The starting design is a helical minibinder of 63 residues that rests against the loops of its target, a blue (type 1) copper domain-containing protein from Actinomycetota. Every structure and binding outcome described here comes from computation rather than experiment.

Target sequence: MQRSTKVTLAAVLFSSVLAACGGSSASESVVIPDTVGLEVHAVSGLKFDASSYTATAGDIEVAYVNEDSIRHTLVVVEGDTKVGSFELKVNKSGDVDLGTINLPAGNYVLLCTVPGHQNMKADLTVK

Starting design: SRELRRRFMRAMRKIMVLGEGAQRAFMEALREFRRTGDEDLLREFFSDDDAEDMARYTRRYLQ

In the binder's first helix, K14 lies against target S69 and I70. Binder L18, in the following loop, meets target L46 and I70, while A25 in the second helix touches target P115. From the third helix, E44 and F45 both hydrogen-bond to target R71 and lean on P115, and the binder's next residue, F46, reaches target I70. This design is the initial baseline.

Trial 1 makes the mutation K14E, reversing the charge beside target S69 and I70. It is predicted to diminish binding sharply. The variant cannot be placed reliably on the target, so any explanation is an inference: glutamate may lack the hydrocarbon reach of lysine.

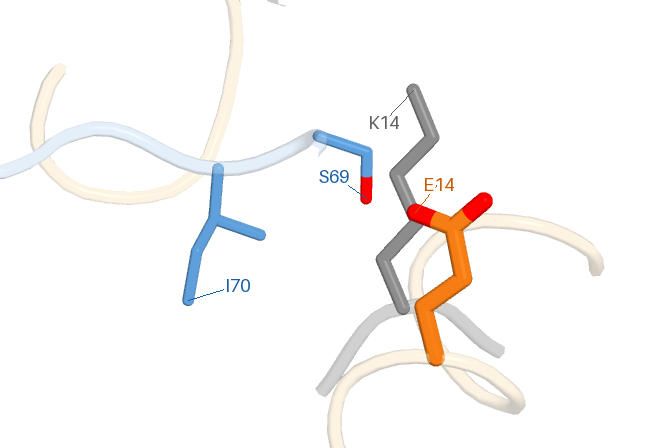
K14E overlaid on the baseline pose, with the old side chain in gray, the new one in orange and target S69 and I70 in blue. Dashes in these pictures mark polar contacts in a single prediction; the text follows the consensus of the predictions, so the two can differ.

In trial 2, E44D shortens the residue that forms a salt bridge and a backbone hydrogen bond with target R71 and touches P115. The result is a large predicted loss, with no dependable binding arrangement. Since aspartate keeps the negative charge, length probably matters here.

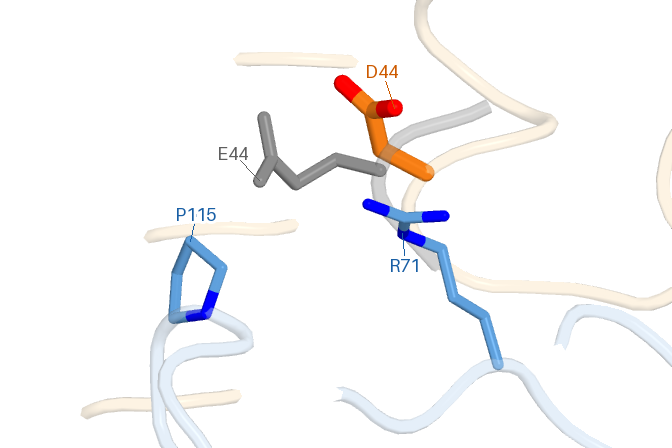
E44D beside target R71 and P115.

Trial 3 introduces S47Y at a binder loop position that only brushes target N91 and K92. The variant is a far poorer predicted binder. Its placement is uncertain, but an aromatic ring may be hard to accommodate there.

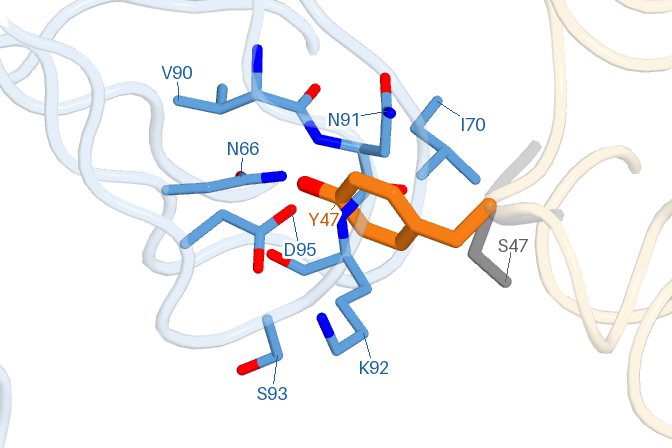
S47Y overlaid on the baseline pose, among target residues including I70, N91 and K92.

With E44W, trial 4 exchanges the acidic partner of target R71 for a bulky, neutral ring system. Predicted binding falls steeply, and no trustworthy contacts emerge. Together with E44D, this suggests that the site suits glutamate's combination of charge and reach.

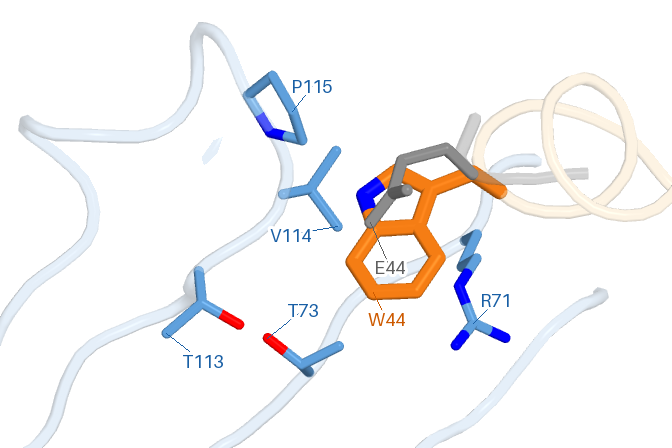
E44W with target R71, V114, P115 and nearby residues.

Trial 5 tests A22Y in the second helix, where alanine grazes target L46, G116 and H117. A large predicted loss follows, leaving the complex unresolved. Tyrosine plausibly needs more room than the gap between helix and target allows.

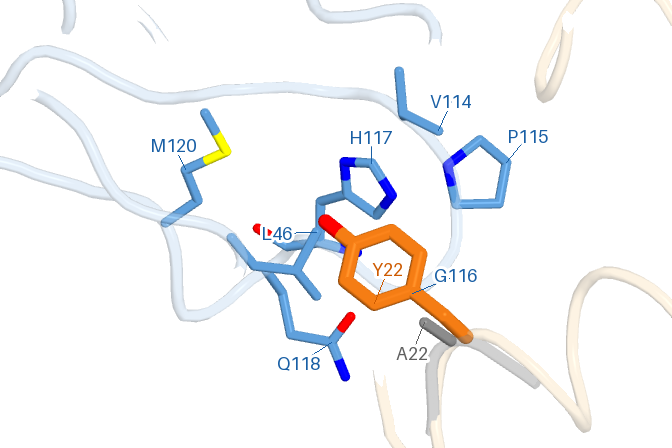
A22Y on the baseline pose, near target residues including L46, G116 and H117.

Trial 6, A22V, enlarges the same alanine more modestly beside target L46, G116 and H117. This too is predicted to diminish binding greatly, with no reliable fit. Even valine may crowd the site, and its branching near the backbone is less favorable in a helix.

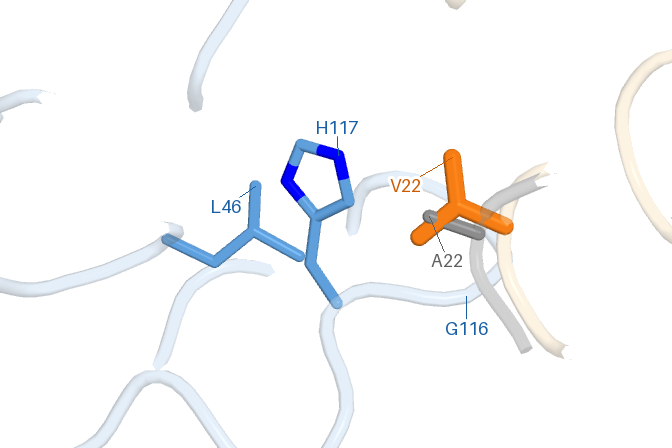
A22V facing target L46, G116 and H117.

In trial 7, R43P replaces a third-helix arginine that has only marginal contact with target R71. The variant is a much poorer predicted binder, of uncertain orientation. Proline lacks the amide hydrogen used in helical bonding and may distort the backbone that presents binder E44 and F45.

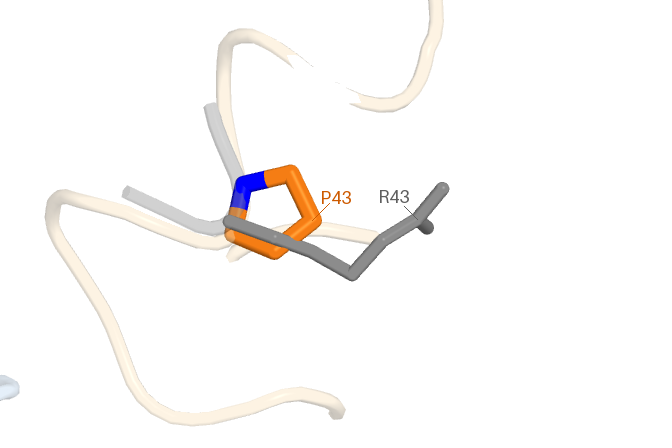
R43P overlaid on the baseline pose, with no target residue close enough to draw.

Trial 8, S47A, removes the hydroxyl from the serine skimming target N91 and K92. The predicted loss is large, and no new contacts can be assigned. Bulk alone cannot explain both this and S47Y, so serine's small polar side chain may help shape the binder loop.

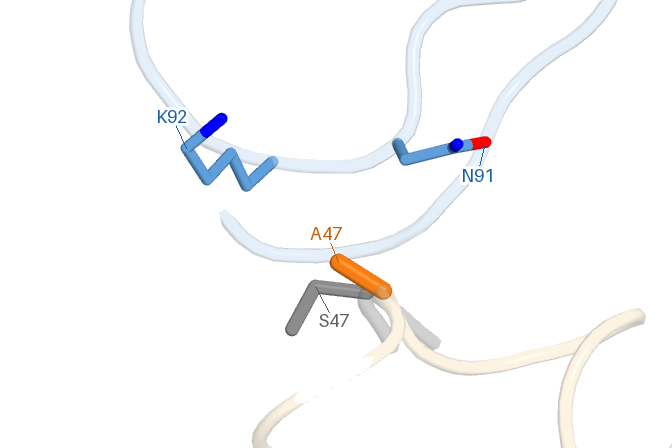
S47A on the baseline pose beside target N91 and K92.

Trial 9 makes F46L, trading the loop phenylalanine against target I70 for a smaller hydrophobic residue. The mutation is predicted to boost binding greatly. The leucine itself only grazes target I70, R71 and N91, but binder D48 gains hydrogen bonding to target N91, partly through backbone. Removing the ring may let the loop settle more comfortably. The F46L variant becomes the baseline.

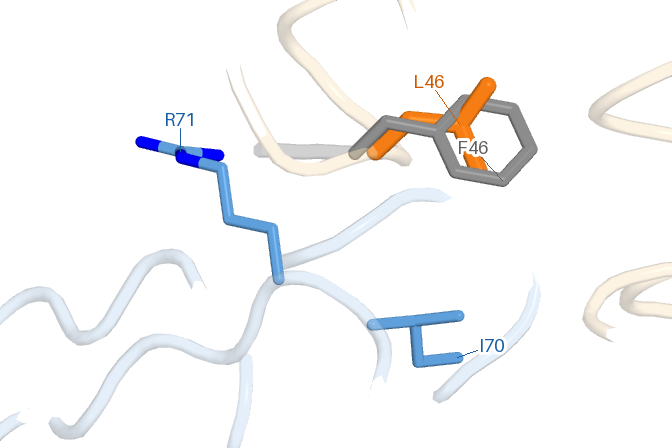
F46L beside target I70 and R71.

In trial 10, F45A strips the ring from a residue that covers target V114 and P115 and bonds backbone to backbone with R71. Against the new baseline, this is a large predicted loss, without a credible docking arrangement. Alanine could still make the backbone bond, which points to the missing hydrophobic surface as the cause.

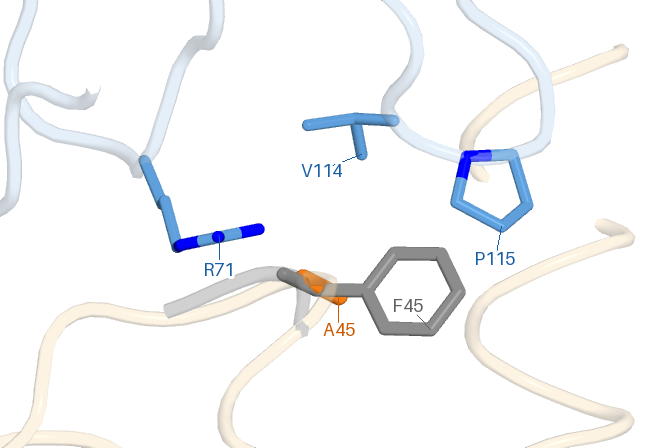
F45A on the baseline pose with target R71, V114 and P115.

Trial 11 applies A22I to an alanine that now sits against target G116. Predicted binding drops far below the baseline, and the interface is left undefined. Glycine permits a close approach, which a branched isoleucine would probably obstruct.

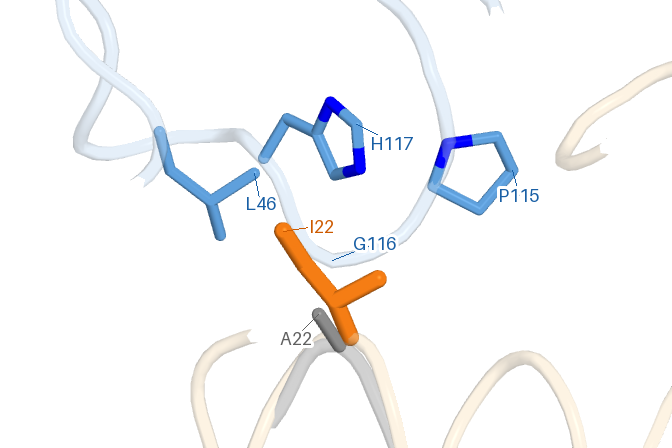
A22I on the baseline pose near target L46, P115, G116 and H117.

Trial 12, A22Q, offers target G116 a flexible polar side chain in place of the methyl group. It yields a far poorer predicted binder with no settled position. Glutamine is comfortable in helices, so size seems a better explanation than helix preference.

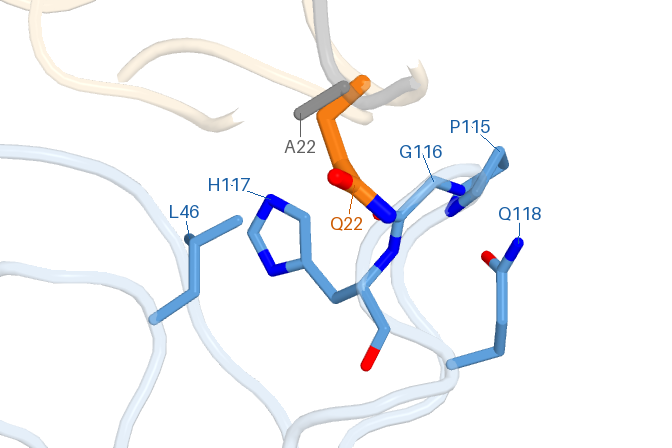
A22Q on the baseline pose, with target G116 and surrounding residues.

In trial 13, K14T puts a short, neutral residue where lysine runs along target S69 and I70. The mutation is predicted to diminish binding severely. No contacts can be read with confidence, though threonine may be too short to reach that surface.

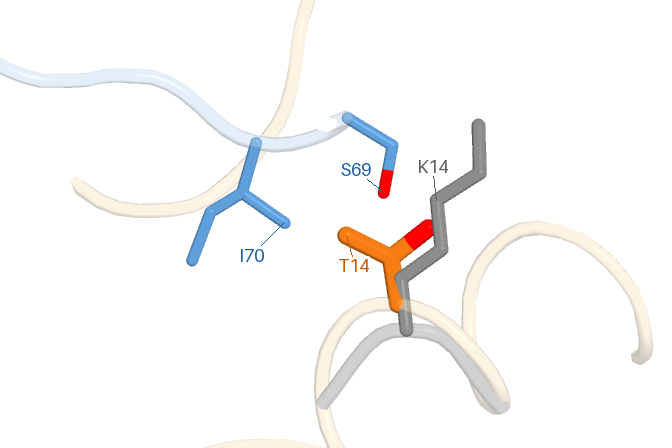
K14T on the baseline pose beside target S69 and I70.

Trial 14, K14H, presents a ring to target S69 and I70 instead of the lysine chain. Again the predicted loss is large and the placement doubtful. Glutamate, threonine and histidine all lack lysine's length and dependable positive charge, and either property could matter.

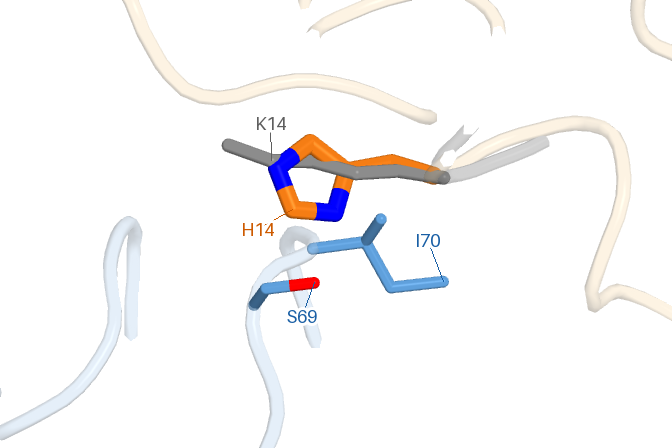
K14H on the baseline pose beside target S69 and I70.

Trial 15 uses A22M to set a pliable hydrophobic chain where alanine meets target G116. The variant is a much poorer predicted binder and finds no convincing fit. Every replacement tried here is larger than alanine, so limited space is the simplest inference.

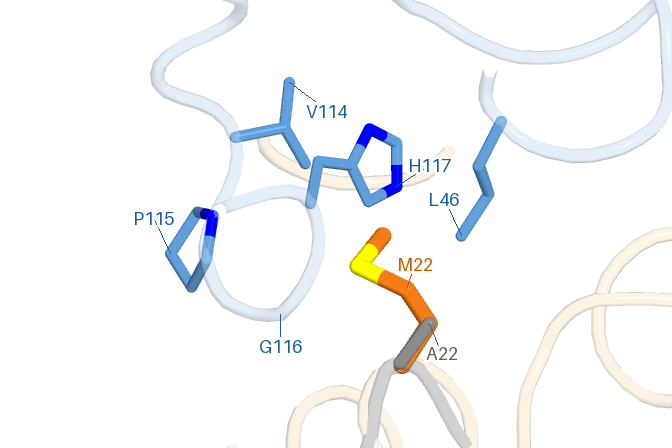
A22M on the baseline pose among target L46, V114, P115, G116 and H117.

In trial 16, D50E lengthens a fourth-helix aspartate that lightly touches target S69. A large predicted loss results, with no reliable model of the complex. The faint original contact does not explain it.

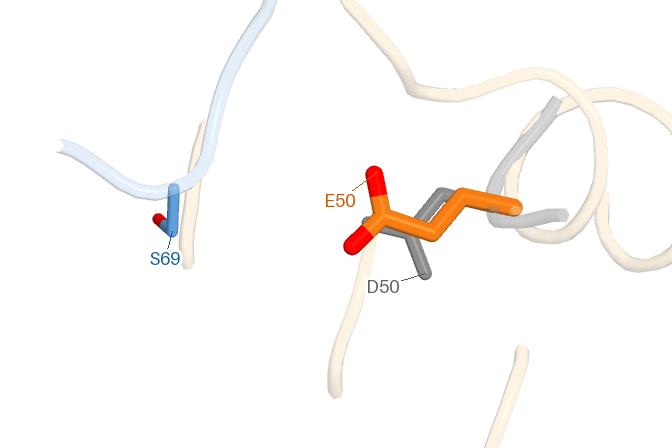
D50E on the baseline pose near target S69.

Trial 17 introduces G19P in the loop after the binder's first helix, where glycine has no consistent target contact. This brings a clear predicted gain, and the mutation is kept. Proline rests against target L46, adding hydrophobic contact and perhaps stiffening the loop. Meanwhile, target N91 loses its contact with binder S47 and its hydrogen bonds with binder D48, which suggests that those interactions are dispensable.

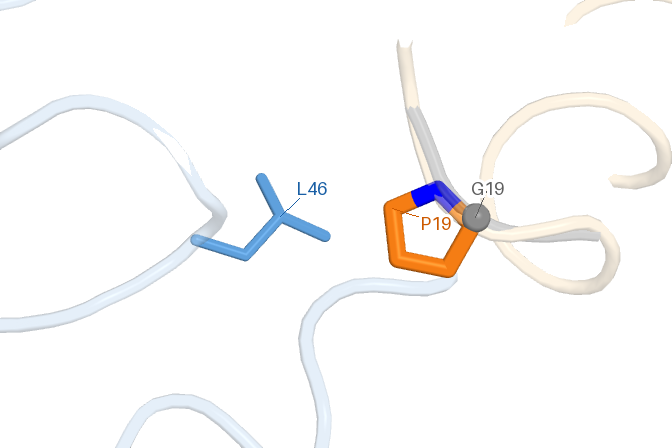
G19P beside target L46.

The best design in the series is F46L+G19P, a far better predicted binder than the starting design, with a confidently modelled interface.

Final design: SRELRRRFMRAMRKIMVLPEGAQRAFMEALREFRRTGDEDLLREFLSDDDAEDMARYTRRYLQ

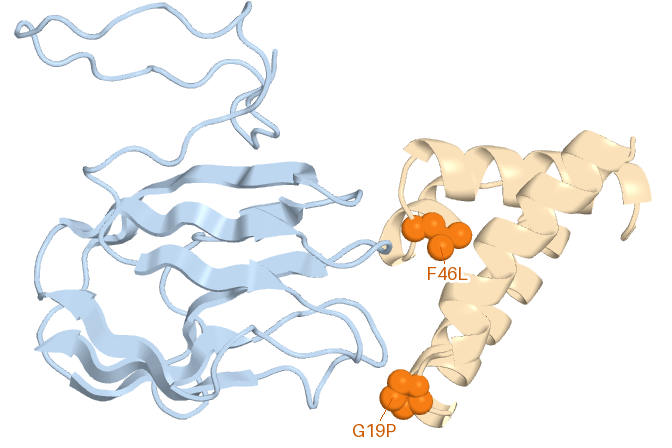
The whole final complex, with the target in pale blue, the binder in pale orange and the side chains changed by F46L+G19P as orange spheres.

The predictions favor a binder that fits closely over this target's loops, mainly through nonpolar contact. Binder L18 and P19 cover target L46, with L18 also reaching I70, and a long lysine at binder position 14 lies along target S69. Small alanines at binder positions 22 and 25 meet target G116 and P115, respectively. Binder F45 supplies a ring for target V114 and P115, and both it and E44 hold target R71 through hydrogen bonds involving backbone. Glutamate is preferred at position 44, although its starting salt bridge is not seen in the final interface.

In the adjoining binder loop, the predictions favor leucine over phenylalanine at position 46, and serine at 47 against target K92. They disfavor enlarging binder A22, trimming F45 to alanine, placing proline at helical position 43, and every tested replacement of K14, E44 or S47. Even the charge-preserving E44D and D50E bring large predicted losses, so matching the charge is not enough when side-chain length changes.